The target was a CHRD domain-containing protein. Its binding site spanned strands bearing threonine, alanine and histidine side chains, along with loops that offered lysines and a nonpolar proline and methionine pair.

Target sequence: MIALRKMNLAVVLWALASGVAFGDTVALKADLEPSSEVPPRVSHGHGMLNATFDTSTKSLQWTVTYEGLSGPATAAHFHGPAPVGQNAKVQVPIDKNALASPIKGSAALTEQQVTDLMAGQWYFNVHTAQNPMGEIRGQVLPAN

The starting design was a 63-residue minibinder that met this site with two helices.

Starting sequence: SGRPLTPEERKAIADIYYRITEALPELYFDIQDAGGSERSLRRVERAFDAVSRVYAELMRMSQ

The two are predicted to dock like this:
């Protein structure tokens, strides 16, 4: 009994120190606002991205809700690497058939994409015909 | 003539415009990375704006 408990404690301590026992799921969030576009937009649009990143599979899964756009969404993307205030190339486009709110999807990321995402260098935006370069935008950051 | 678009016509135009929403920003950033002038970059943006206005007008007519 005592030997079994000591083994279980040693295994738990080793696992906690090494992190081997569990894969990590990272929760990510973005608040999508017109004032966050570059240059800032004037719009009633707003939205929220909630995503999970699985570190073991390098898979990103997202749900985006939005309302108040100037018209139907024409595109939506993850962009990076860029900090707030800069524009960057598309990293993950949203399927043209998945643009209606709620936008849902998943993608496997490359090592570089993971590095940039985890560094807070990715943003998400939603485009409309009135704002072809983007209407609402938010930096993708760890959720509280 | 201004007739309503058929569902097939709407889909075809939307599919082409979606490809434009991918291609024109890519062109913008490729020109920028190649050291393209601010004037050239603004011309690409204005072209994208113009195409997007035509698209919006056309799709609004096709309720």
């Amino acid at each position: 009994m005592i030997a079994l408990r000591k083994m279980n404690l040693a295994v738990v301590l080793w696992a906690l120190a090494s992190g081997v026992a569990f894969g990590d799921t990272v929760a990510l969030k973005a608040d999508l606002e017109p004032s966050s576009e570059v240059p800032p937009r004037v719009s009633h649009g707003h939205g929220m991205l909630n995503a999970t990143f699985d570190t073991s599979t390098k898979s990103l899964q997202w749900t985006v809700t939005y309302e108040g756009l100037s018209g139907p969404a024409t595109a939506a993307h993850f962009h990076g690497p860029a900090p707030v205030g800069q524009n960057a190339k598309v990293q993950v486009p949203i399927d043209k058939n998945a643009l209606a709110s709620p936008i849902k999807g998943s993608a496997a990321l490359t090592e570089q994409q993971v590095t940039d995402l985890m560094a807070g260098q990715w943003y998400f935006n939603v485009h409309t015909a009135q704002n072809p370069m983007g209407e609402i935008r938010g930096q993708v950051l760890p959720a509280n | 003539s201004g007739r309503p678009l058929t569902p097939e016509e709407r889909k075809a135009i939307a599919d082409i415009y979606y490809r434009i929403t991918e291609a024109l920003p890519e062109l913008y950033f490729d020109i920028q990375d190649a050291g393209g002038s601010e004037r050239s970059l603004r011309r690409v943006e204005r072209a994208f704006d113009a195409v997007s206005r035509v698209y919006a007008e056309l799709m609004r007519m096709s309720q």

Every structure and every effect on binding described here was computed, not measured. Each candidate was made from the best design so far, called the working design, and compared with it.

## Candidate 1: Y55K

Tyr55, on the binder's second helix, rested against the target's Ala129. Y55K was predicted to leave the binder holding on far less tightly, and was dropped. The variant could not be placed reliably, but a charged lysine was probably a poor substitute for a ring beside alanine's methyl group.

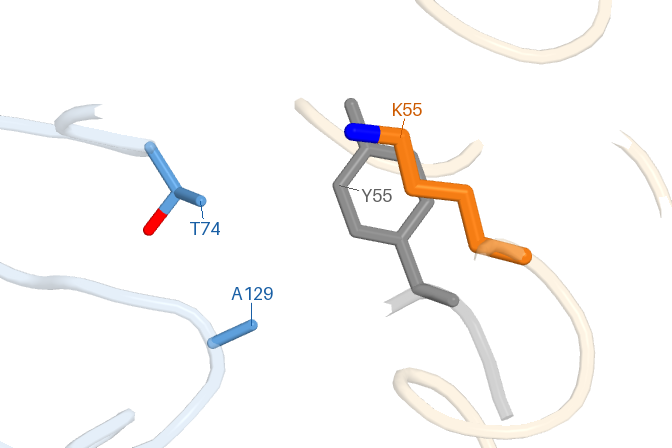
Y55K is shown with the old side chain in gray, the new one in orange, and target Thr74 and Ala129 in blue. The close-ups each come from a single predicted structure, whose polar contacts are dashed; the discussion ignores those that don't recur across predictions.

## Candidate 2: Y18L and Y55N

Y18L replaced a first-helix tyrosine that hydrogen-bonded to the backbone of target Ile94 and leaned on Lys96, while Y55N removed the ring beside Ala129. With both made, predicted binding went down sharply. No dependable pose emerged, and the loss could not be assigned to either mutation.

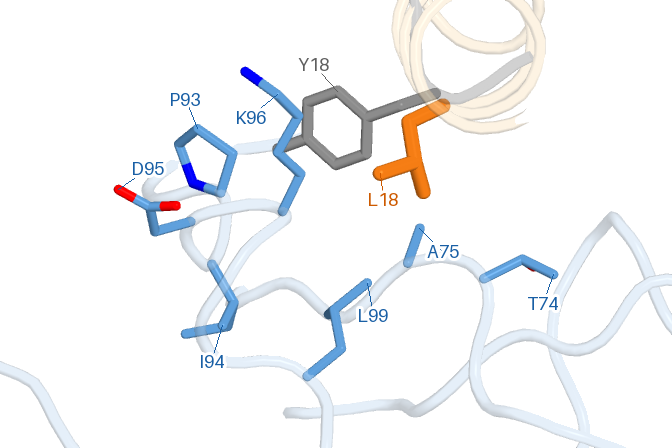
Y18L is overlaid on the earlier design's pose, near target Ile94, Lys96 and Leu99.

## Candidate 3: F48V

F48V shortened a second-helix residue that lay against target Pro132 and Met133. The variant was computed to bind far less strongly than the working design. Its placement was uncertain, though a smaller side chain may have left this nonpolar patch uncovered, with nothing else to fill in.

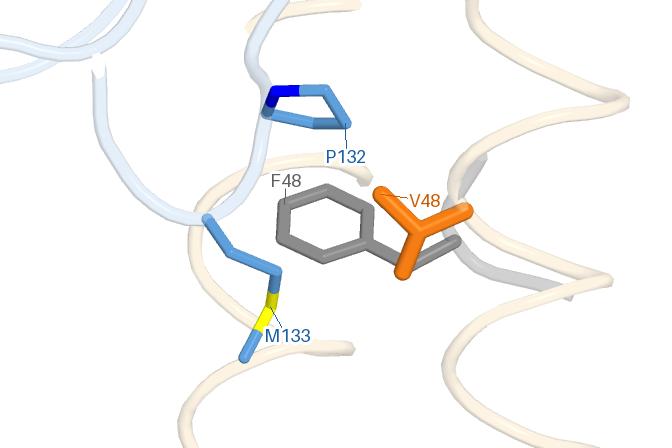
F48V appears beside target Pro132 and Met133.

## Candidate 4: Y17T

On the first helix, Tyr17 touched the target's Thr74. Compared with the working design, Y17T produced much looser predicted binding. There was no trustworthy pose to inspect, but threonine plausibly lacked the reach and broad face of the ring.

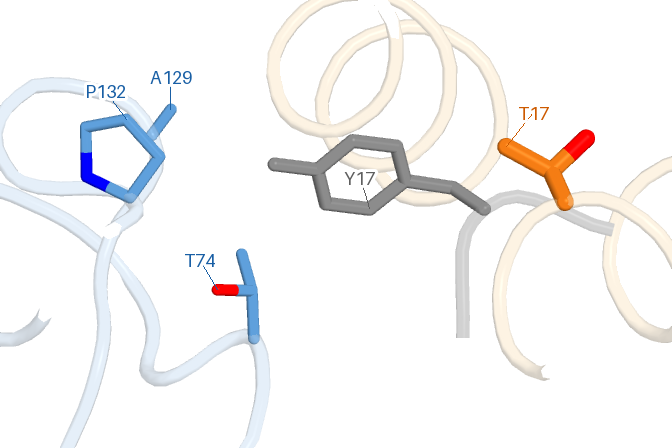
Y17T is drawn with target Thr74, Ala129 and Pro132.

## Candidate 5: F48M

F48M put a flexible nonpolar chain in place of the ring against target Pro132 and Met133. It was expected to leave binding less tight, so the starting design stayed. The pose was again unresolved; in these surroundings, methionine perhaps covered the patch less well than phenylalanine.

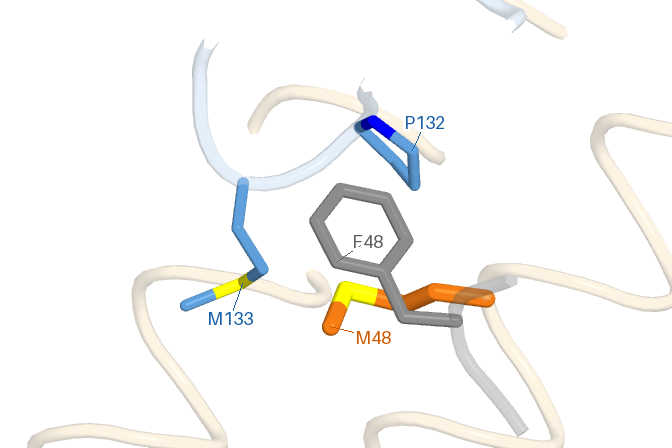
F48M is shown next to target Pro132 and Met133.

## Candidate 6: A56I

Ala56, on the second helix, only grazed target Ala129. With A56I, predicted binding went up, and the mutation joined the working design. Isoleucine settled against target Ala129 and Gln130, probably burying surface that alanine could not reach. The gain came even though binder Glu22 lost its hydrogen bond to target His77.

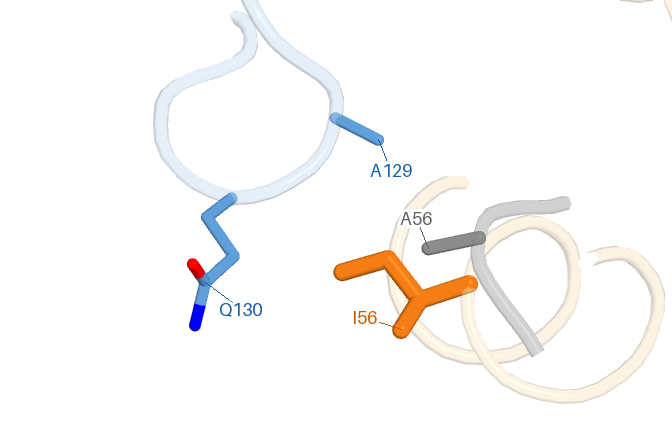
A56I appears with target Ala129 and Gln130.

## Candidate 7: F29D and S52L

F29D changed a first-helix ring lying along target Asn87, Ala88 and Lys89, and S52L enlarged a second-helix serine beside Ala129 and Pro132. The modelled variant bound far less strongly than the working design and had no reliable pose. Lost ring contact or crowding by leucine could have been responsible.

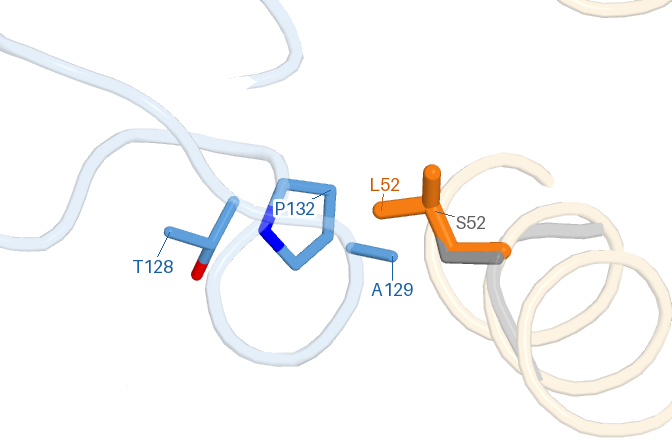
S52L is overlaid on the earlier design's pose, beside target Thr128, Ala129 and Pro132.

## Candidate 8: D49Y

Asp49, on the second helix, made only glancing contact with target Pro132. D49Y produced tighter predicted binding and was carried forward. The tyrosine lay against target Pro132 and Met133, and binder Tyr17 gained contact with Ala129. Either the added surface or the removal of a charge beside this nonpolar patch may have helped.

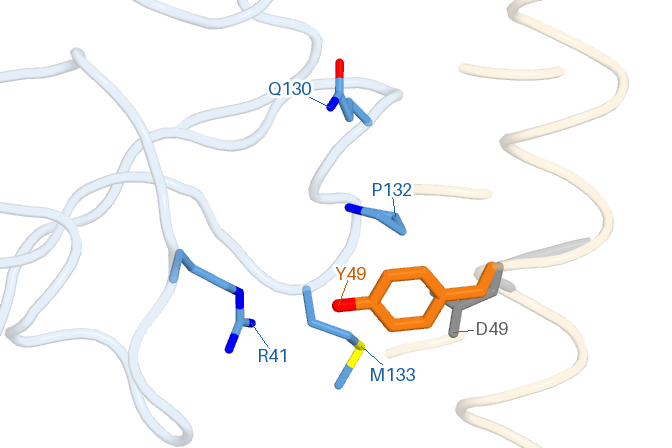
D49Y is drawn among target Arg41, Gln130, Pro132 and Met133.

## Candidate 9: F29E

F29E put an acid in place of the ring along target Asn87, Ala88 and Lys89. It was predicted to leave the binder much less tightly bound, with no clear pose. Although glutamate can pair with lysine, this loop seemed to need a nonpolar partner at position 29.

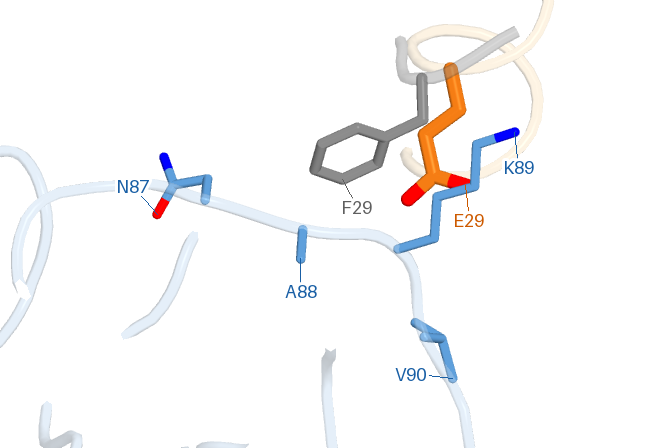
F29E is shown by target Asn87, Ala88, Lys89 and Val90.

## Candidate 10: F29V

F29V offered the same target loop a small, branched hydrocarbon instead of the ring. Computed binding went down steeply. Valine kept contact with Ala88 and Lys89 but missed Asn87, suggesting that it was too short. Binder Asp33 also lost its salt bridge to target Lys89, and new contacts from binder Glu26 to Lys89 and Val90 did not make up the difference.

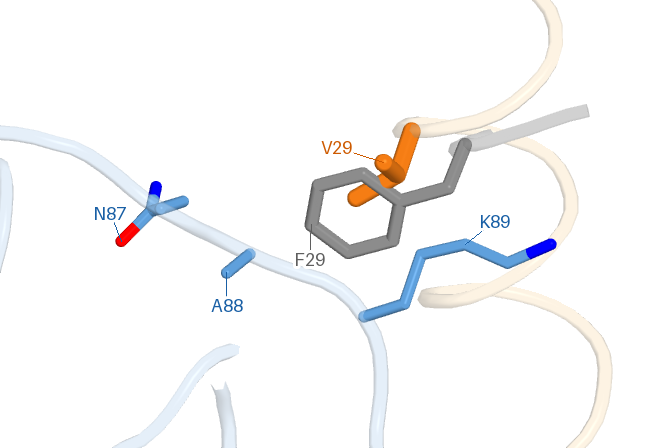
F29V appears alongside target Asn87, Ala88 and Lys89.

## Candidate 11: D33Q

D33Q neutralized the first-helix aspartate that formed a salt bridge with target Lys89. The variant was predicted to bind less strongly than the working design. Glutamine found no lasting contact, so the missing charge pair was the likely cost.

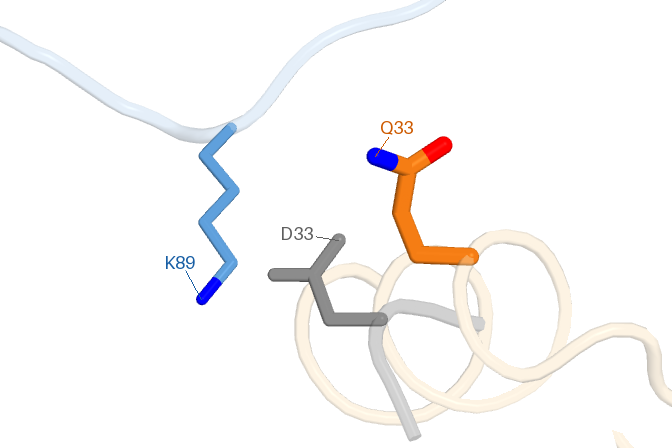
D33Q is drawn with target Lys89.

## Candidate 12: A14F

Ala14, on the first helix, had no consistent contact with the target. A14F produced tighter modelled binding and entered the working design. The ring reached target Thr74 and Lys96, while binder Tyr18 gained contact with Ala75 and binder Tyr17 lost Ala129. Threonine's methyl group and lysine's hydrocarbon stem probably gave the ring a suitable resting place.

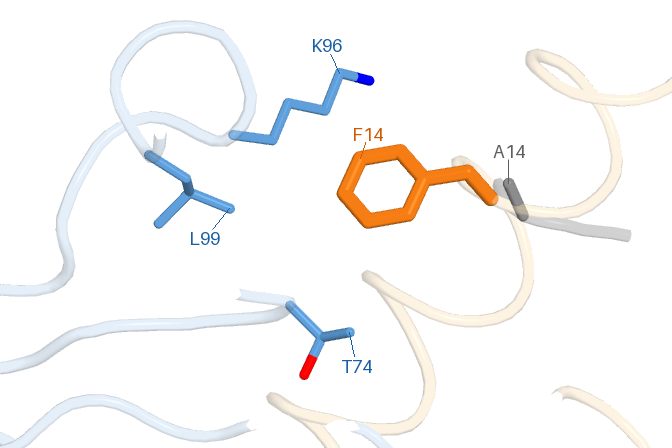
A14F is shown near target Thr74, Lys96 and Leu99.

## Candidate 13: F14L

F14L exchanged that ring against target Thr74 and Lys96 for a leucine. This was expected to leave binding far weaker, so Phe14 stayed. Leucine made no persistent contact, and a salt bridge between binder Asp15 and target Lys96 disappeared. The position apparently needed reach as well as nonpolar character.

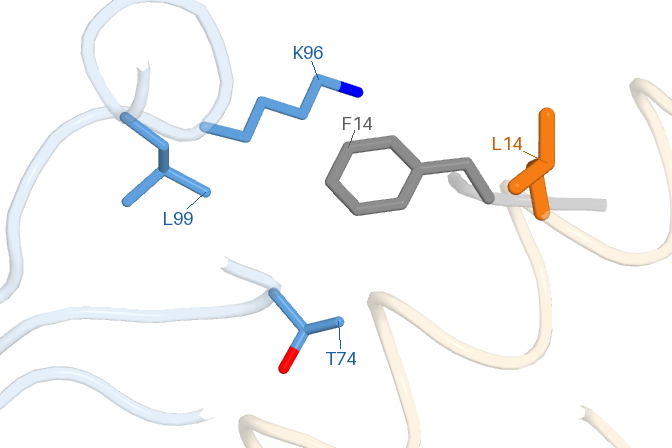
F14L appears with target Thr74, Lys96 and Leu99.

## Candidate 14: Y18A

Binder Tyr18 now touched target Ala75, Lys96 and Leu99 and hydrogen-bonded to the backbone of Ile94. With Y18A, predicted binding fell a long way. Alanine retained only the Lys96 contact, presumably because a methyl group could neither span that surface nor supply the hydrogen bond.

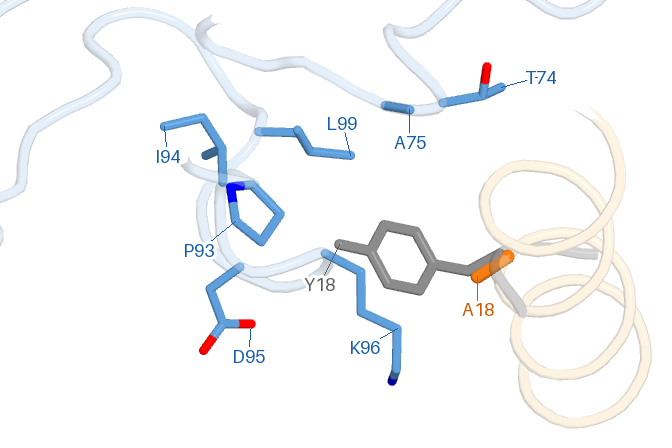
Y18A is drawn among target Ala75, Ile94, Lys96 and Leu99.

## Candidate 15: P25L and F48A

P25L replaced a first-helix proline that had no stable target contact, and F48A removed the ring against target Pro132 and Met133. The variant was computed to bind far more strongly, and both mutations were kept.

Leu25 reached target His127 and Met133, while Ala48 still touched Pro132. Binder Glu22, Tyr28 and Phe29 gained contacts with target His77, Met133 and His79, respectively, although the salt bridges from binder Asp15 and Asp33 and the hydrogen bond from Tyr18 were lost.

Since other replacements of Phe48 had fared poorly, leucine may have taken over covering Met133, with alanine making room. Removing proline may also have steadied the helix. Neither mutation was tried alone, so the credit belonged to the pair.

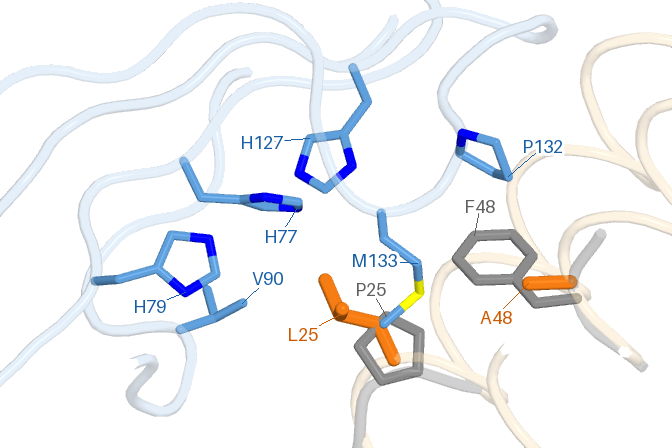
P25L and F48A are shown with target His77, His79, His127, Pro132 and Met133.

## Candidate 16: F29L and Y55F

F29L replaced the ring touching target His79, Asn87, Ala88 and Lys89, and Y55F removed the hydroxyl from the ring on Ala129. Together they produced roughly equivalent predicted binding and were not adopted. Leu29 held the loop but missed His79, Phe55 kept Ala129, and binder Asp30 and Asp33 formed salt bridges with target Lys89. Nonpolar bulk may have sufficed at both positions, or gains and losses may have cancelled.

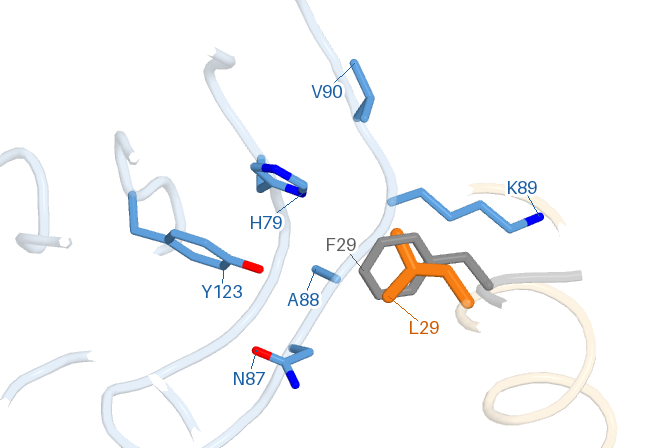
F29L appears near target His79, Asn87, Ala88 and Lys89.

## Candidate 17: Y49V

Binder Tyr49 by now rested on target Pro132 alone. Y49V was predicted to leave binding about as tight, and the tyrosine stayed. Valine only brushed Pro132, hinting that the earlier gain came from removing aspartate, or that the ring mattered less once Leu25 covered Met133.

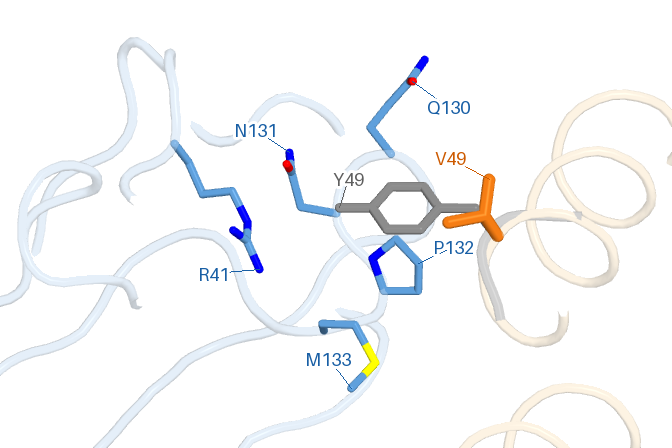
Y49V is drawn beside target Arg41, Pro132 and Met133.

## The final design

Candidate 15 was the best overall, carrying A14F, P25L, F48A, D49Y and A56I. It was predicted to bind far better than the start, with a confidently modelled interface.

Final sequence: SGRPLTPEERKAIFDIYYRITEALLELYFDIQDAGGSERSLRRVERAAYAVSRVYIELMRMSQ

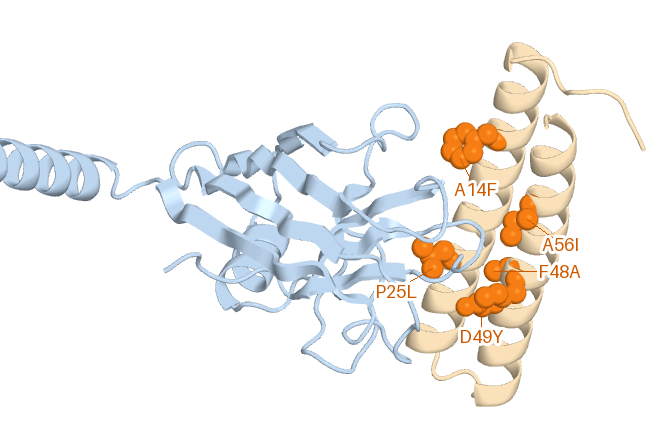
The final complex is shown with the target in pale blue, the binder in pale orange, and side chains that differ from the start as orange spheres.

## What this target wants from a binder

On the binder's first helix, the predictions favored aromatic rings at positions 14, 17 and 18, facing target Thr74 and Lys96. They also favored a sizeable nonpolar residue at 29, along the target loop from Asn87 to Lys89. Phenylalanine served there, as did leucine in combination with Y55F.

Around target Pro132 and Met133, the predictions favored nonpolar cover, best supplied by binder Leu25 paired with Ala48, with either tyrosine or valine at 49. Near target Ala129, they favored a ring at binder position 55 and isoleucine at 56. Binder Ser52 hydrogen-bonded to that alanine's backbone in the final model, though it was never varied alone.

The changes to avoid, by these predictions, were smaller side chains at 14, 17 or 18, an acid or valine at 29, lysine at 55, and replacing Phe48 without other cover for its patch. An acid at 33 was preferred while it paired with target Lys89, but the best design did without that salt bridge and appeared to rely mainly on well-fitted nonpolar contact.